# Mutating a helical minibinder against shikimate kinase

The binder covered a surface of shikimate kinase that ran from an exposed helical ridge, past glycine-rich loops, to a patch of basic side chains. The enzyme came from an unclassified Candidatus Omnitrophota bacterium, and the sequence may represent one domain. All structures and outcomes were computed by prediction, and none was confirmed experimentally.

Target sequence: MKNIYLVGFMGTGKTTVGKLLSQSLNKRFVETDELIEKREGKKIVDIFAHYGEPYFRKVEKEVLRKVANQSDLVVSCGGGIVIDEENVRLLKTTGVMICLTADVECIYERTKKYTHRPLLNVDDPIKRIKELILKREPFYKKADYFVDTSLLSCEEVVKKIVEILKDAQIIPNSS

Starting binder, 79 residues: MSESNKEIIEKIEKILDSLADIKKVLYPMAGAKGVSSDEIGYAIQNMEDNPNTPEAIIFPAVAEIQGELYEIIEYLKSQ

Predicted starting complex, target first:
Amino acid sequence: MKNIYLVGFMGTGKTTVGKLLSQSLNKRFVETDELIEKREGKKIVDIFAHYGEPYFRKVEKEVLRKVANQSDLVVSCGGGIVIDEENVRLLKTTGVMICLTADVECIYERTKKYTHRPLLNVDDPIKRIKELILKREPFYKKADYFVDTSLLSCEEVVKKIVEILKDAQIIPNSS
Amino acid sequence: MSESNKEIIEKIEKILDSLADIKKVLYPMAGAKGVSSDEIGYAIQNMEDNPNTPEAIIFPAVAEIQGELYEIIEYLKSQ
């Protein structure tokens, strides 16, 4: 079976949805950030601090290639993966690329509680999130499917993804 | 590779660790558990969008020094 790649802006629930989806499909779950940390023997922040973003993007691409050579995975992709067109091509040729979306307010509420210094230490954090989403939108639009998480529980999101996968004949329609 | 080259590399690696610590102080997420590559990417984007801040000036300068030191390490290893 092809891989299922979850992409999207931070705060859309990729990891939580990905874990539940992998359990529902009886598949392995992986996170690209975690695989990068294992490969480098360093936390993400330390990789960026020692080697910078260009190095991180190189390692990220190499990790993604290894993931793409496997099958039957549910993959939570780091949000920057989609900026590289070669990465997007790899996701779409080796599996199904599903973009999770959420309302700007949902993203604000979810992201402000995950950081010591919110990414939004600015005068108008809602406006800043909108700007960042707009910068990423052309890349996320290349996804095969989209699921808005704002009005759905994680279980409802998983159910919607399973329906999409059945309708696309990526997984069996029989239960 | 000579023993003196190994000692020089070790000193350079300690300098690189100190430079990384400086950059981590400038990241708004320093010390946060479970920091994602997205969160760091947004901190970098904020520095790029606000180029006159101290962190936006210091960060590229430190990165340049780190780059030079990594090149020296690779040269010494090739001996």

Each step mutated the reference, meaning the best design so far, and was compared with it. Mutations always refer to the binder.

## The ridge around target F48 and A49

In step 1, K23W/Q66N was predicted to be severely damaging. W23, on binder helix 1, kept the lysine's packing and hydrogen bond with target A49, while N66, on helix 3, moved its hydrogen bond from the backbone of target A49 to that of H50. The pose shifted and packing was lost elsewhere, perhaps because of the bulky tryptophan or the shorter amide.

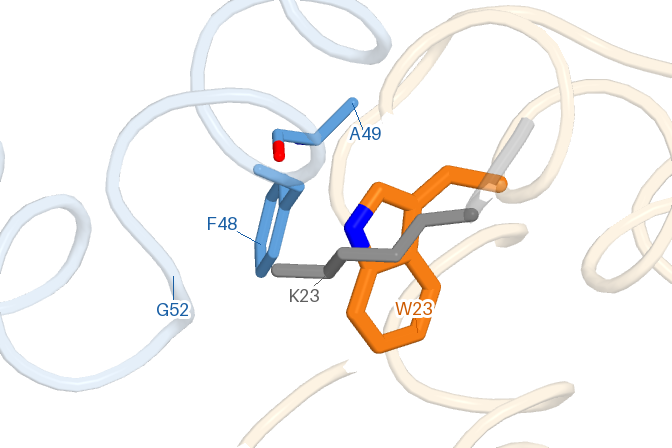
K23W beside target F48, A49 and G52, with the old side chain gray, the new one orange and the target blue. Only one of the repeated predictions is pictured each time, with dashes for its possible hydrogen bonds; some don't hold up in repeat predictions, and the text doesn't count them.

I44L/Y70N, in step 2, came out level in the prediction, so the starting design remained the reference. L44, on binder helix 2, still packed on target F48 and also reached E53. N70, on helix 3, gave up the tyrosine's contacts with target H50 and Y51, so these were either dispensable or offset by the leucine.

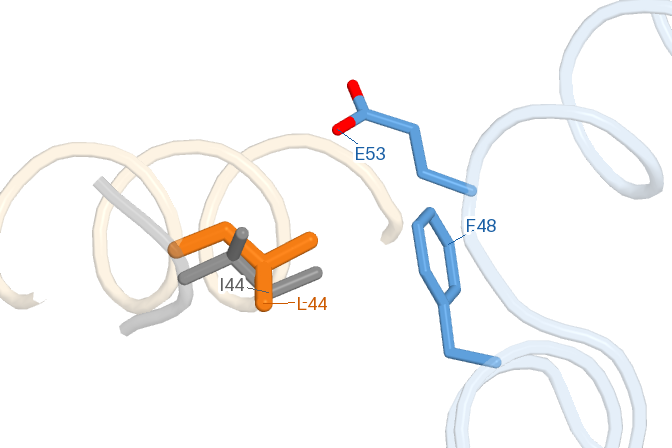
I44L beside target F48 and E53.

Step 3, A20F/E39A/I44Y, was expected to hurt. Binder F20 touched the same target residues as the alanine, A49 and H50, and Y44 still lay on target F48, while A39 largely lost hold of target M10. The pose shifted, suggesting that the larger rings needed more room than was available.

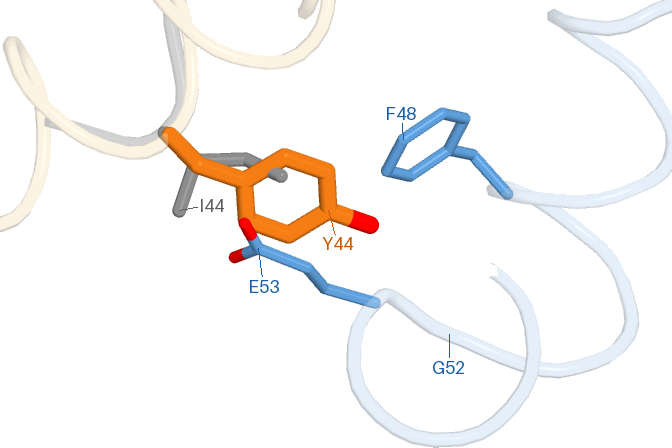
I44Y beside target F48, G52 and E53.

## Along binder helix 2

Step 4 introduced I40T/D49S and came out behind in the prediction. The smaller, polar T40 kept target I44 and F48 but lost V45. Binder S49 could not replace the aspartate's salt bridges to target R128 and K135. Either loss could plausibly have contributed.

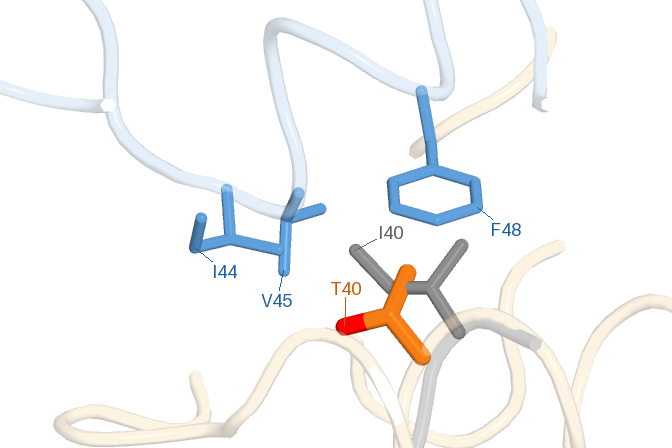
I40T beside target I44, V45 and F48.

S37H/I44P, in step 5, was predicted to diminish binding sharply, and the complex could not be modelled with confidence. Binder S37 had hydrogen-bonded to target D33 while tucked against F48 and F56. Histidine may have been too large there, and proline may have disrupted helix 2.

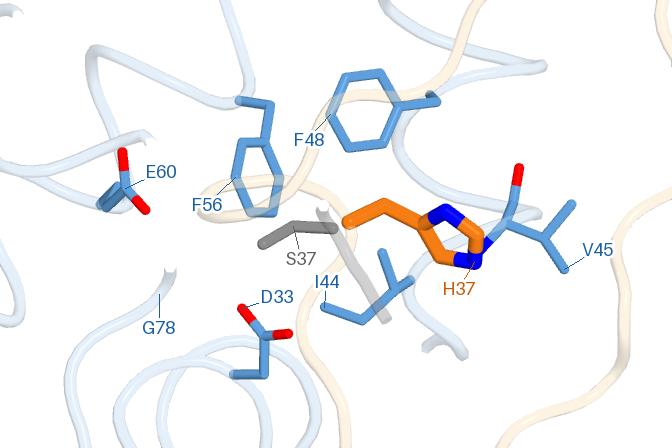
S37H, laid onto the earlier design's pose, among target D33, F48 and F56.

In step 6, D17S/Y42N was predicted to be tolerated, without displacing the reference. S17, on binder helix 1, lost the hydrogen bond to target H50. N42 kept target F9 and L132, released M10 and L119, and hydrogen-bonded to R136, a polar contact that may have compensated for the lost packing.

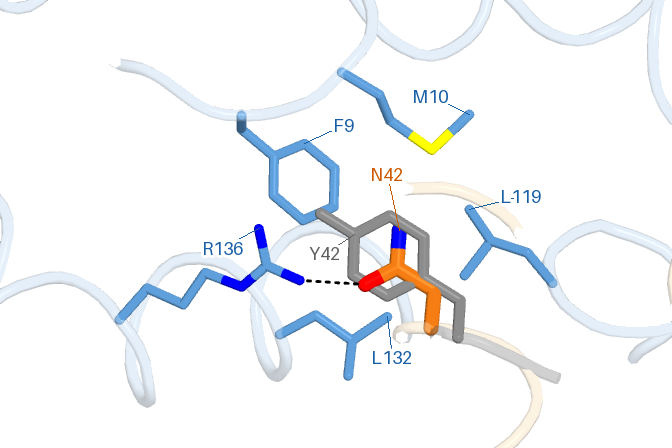
Y42N among target F9, M10, L119, L132 and R136.

## The rim from target F48 to E53

A20D/Y70D was expected to hurt badly in step 7, and its placement on the target was uncertain. Both mutations put carboxylates where uncharged binder side chains had met target A49, H50 and Y51. Since the loss of binder Y70 had been tolerated earlier, burial of a charge at position 20 was a plausible cause.

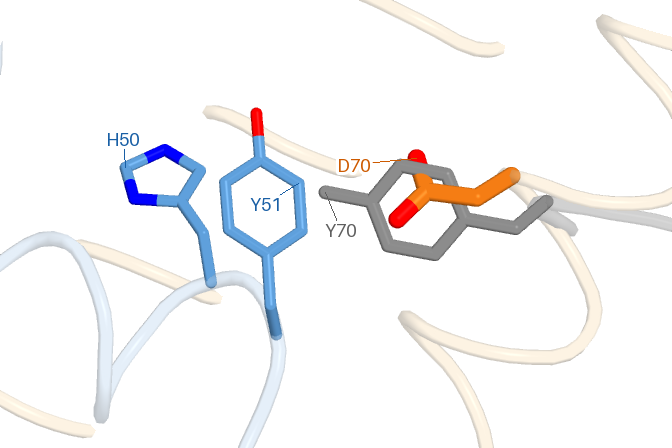
Y70D, laid onto the earlier design's pose, beside target H50 and Y51.

In step 8, P28K/I44L/A63T was predicted to be advantageous, and it became the reference. Binder L44 again packed on target F48 and E53, whereas K28 and T63 made no lasting target contact. Elsewhere, binder Y27 gained a hydrogen bond to the target F48 backbone, and binder K33 packed on target Y114. Removing proline may have eased helix 1, but no mutation could be credited alone.

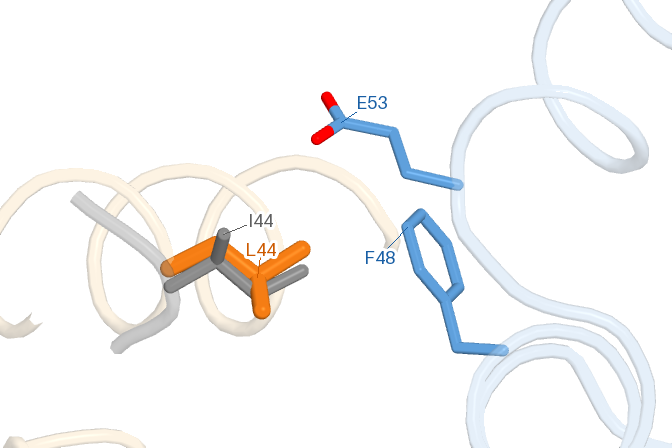
I44L beside target F48 and E53.

Step 9, D17E/L44P/Q66M, came out far behind in the prediction. Binder E17 added a salt bridge to target K42, but P44 lost target F48, and M66 traded a hydrogen bond to the target A49 backbone for packing on H50. As in step 5, proline may have distorted helix 2.

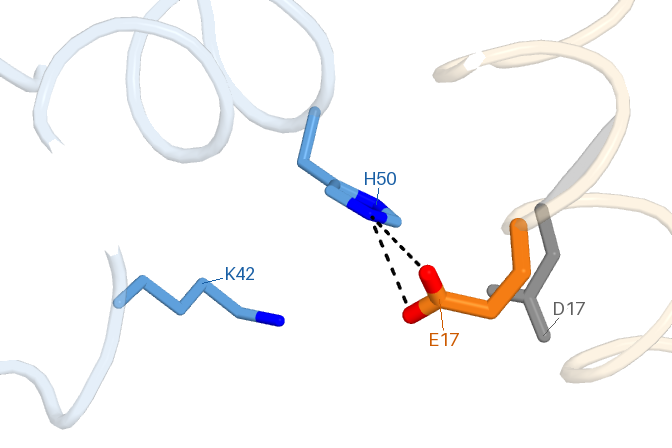
D17E beside target K42 and H50.

P54D/Y70F, in step 10, was expected neither to help nor to hurt, and was not retained. Position 54, on binder helix 3, had no persistent target contact in either form. F70 packed on target Y51 but lost the hydrogen bond to the H50 backbone, again suggesting that this bond was optional.

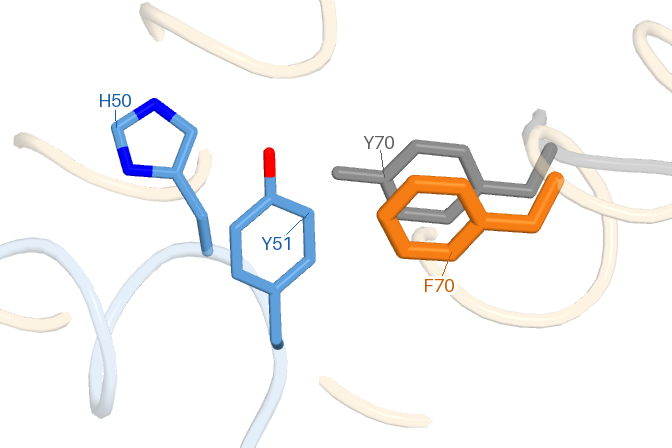
Y70F beside target H50 and Y51.

## From target M10 to R136

Step 11 tested L16K/K33R/D38E, which was predicted to be tolerated and left the reference in place. Binder E38 preserved the salt bridge to target K14 and switched its hydrogen bond from the backbone of target G79 to that of M10, so either acid seemed to fit. R33, in a binder loop, added a hydrogen bond to target T115, and K16 made no sustained contact.

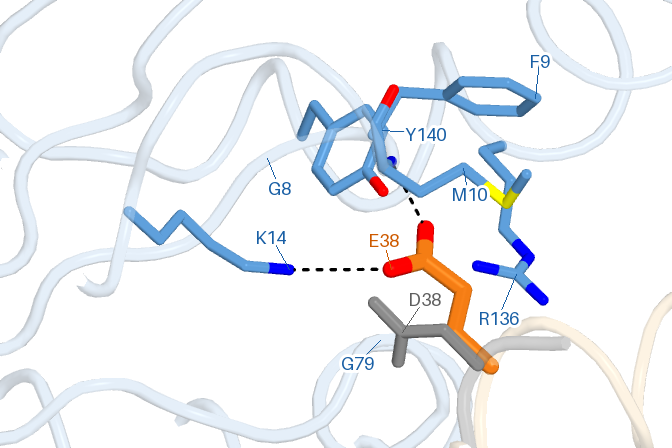
D38E among target M10, K14 and G79.

In step 12, A20M/Q45D/Q66N was predicted to diminish binding. Binder D45 gained packing on target L132 and a salt bridge to R136. However, N66 lost the hydrogen bond to the target A49 backbone, and M20 added bulk against target A49 and H50 without reaching new partners. These changes may have outweighed the gain.

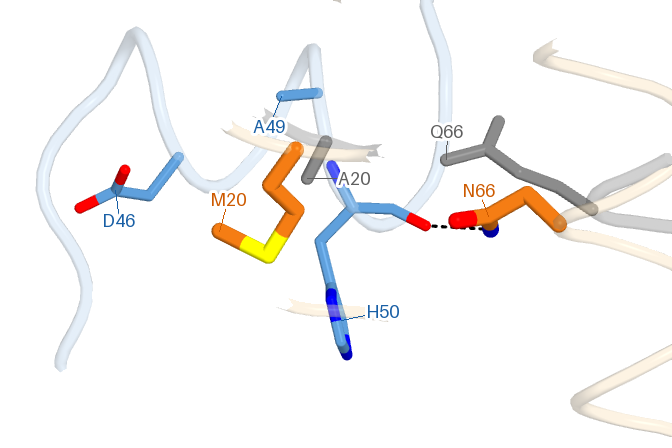
A20M and Q66N beside target D46, A49 and H50.

V35M/D38V/Y42E came out behind in the prediction for step 13. Binder M35 kept the loop's contact with target V45. V38 packed on target M10 but lost the salt bridge to K14 and the hydrogen bond to G79, while E42 lost target R136. Given step 11, removing the acid next to target K14 was a likely contributor.

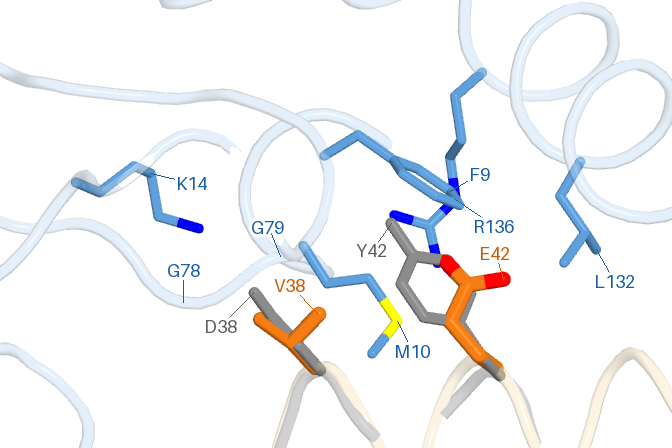
Y42E and D38V among target F9, M10, K14, G79 and R136.

Step 14, A20D/Y42Q/T53S, was predicted to be highly damaging and yielded no reliable binding arrangement. Binder Y42 had contacted target F9, M10 and R136, whereas T53 had no regular partner. An amide at position 42 had been tolerated in step 6, so A20D, shared with step 7, was the likelier cause.

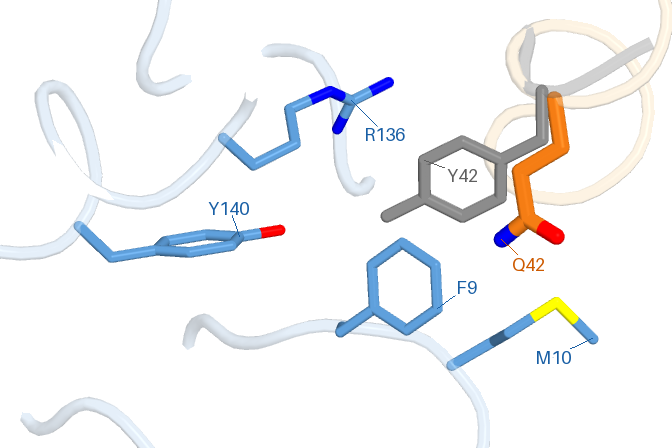
Y42Q among target F9, M10, R136 and Y140.

In step 15, G41M/Q45E was predicted to boost binding, and it became the reference. Binder G41 had only grazed target R57, but M41 packed on target G80, I83 and R136, apparently filling empty space. E45 packed on target L132, formed a salt bridge with R136 and hydrogen-bonded through its backbone to R128. The two contributions were not separated.

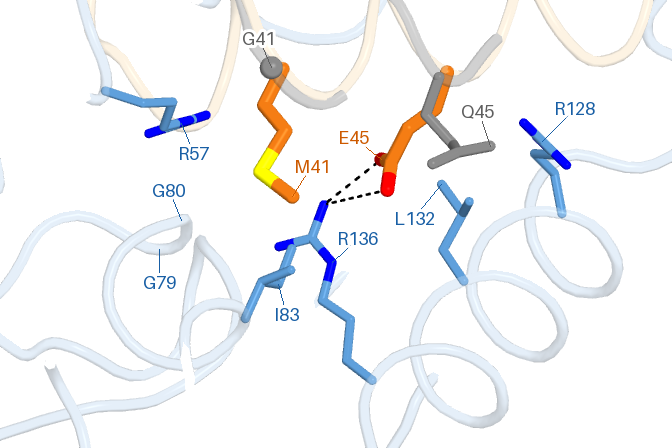
Q45E and G41M among target G80, I83, R128, L132 and R136.

## The interface as a whole

The best design carried P28K/G41M/I44L/Q45E/A63T. It came out far ahead of the start in the prediction, with a confidently modelled interface.

Final binder: MSESNKEIIEKIEKILDSLADIKKVLYKMAGAKGVSSDEIMYALENMEDNPNTPEAIIFPAVTEIQGELYEIIEYLKSQ

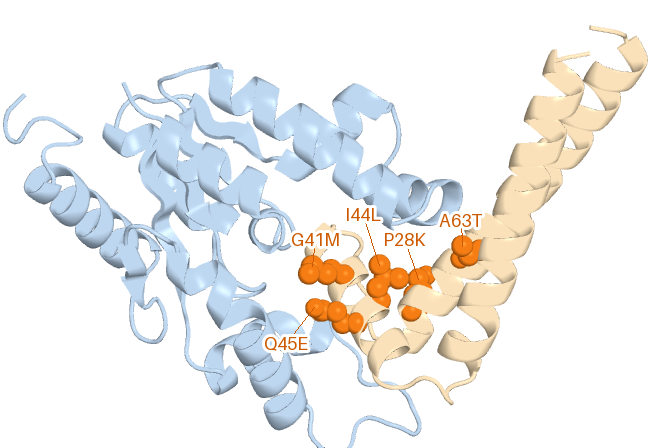
The final complex, with the target pale blue, the binder pale orange and side chains that differ from the start as orange spheres.

The predictions favored a binder whose helix 2 combined aliphatic packing with well-placed acids, although mutations were always tested in groups. Binder I40 and L44 covered target F48, M41 reached toward target I83, and the small S37 hydrogen-bonded to target D33. Acids at binder positions 38, 45 and 49 paired with target K14, R136 and R128/K135, respectively. Against target A49 and H50, the favored binder residues were a small, uncharged A20 and a Q66 long enough to reach the A49 backbone. Binder positions 17, 42 and 70 each accepted some substitutions.

The predictions argued against charge or bulk at binder position 20, proline or tyrosine at 44, replacing Q66, and removing the acids at 38 or 49. Large rings at 23 or 37 and threonine at 40 also appeared only in designs predicted to bind less well.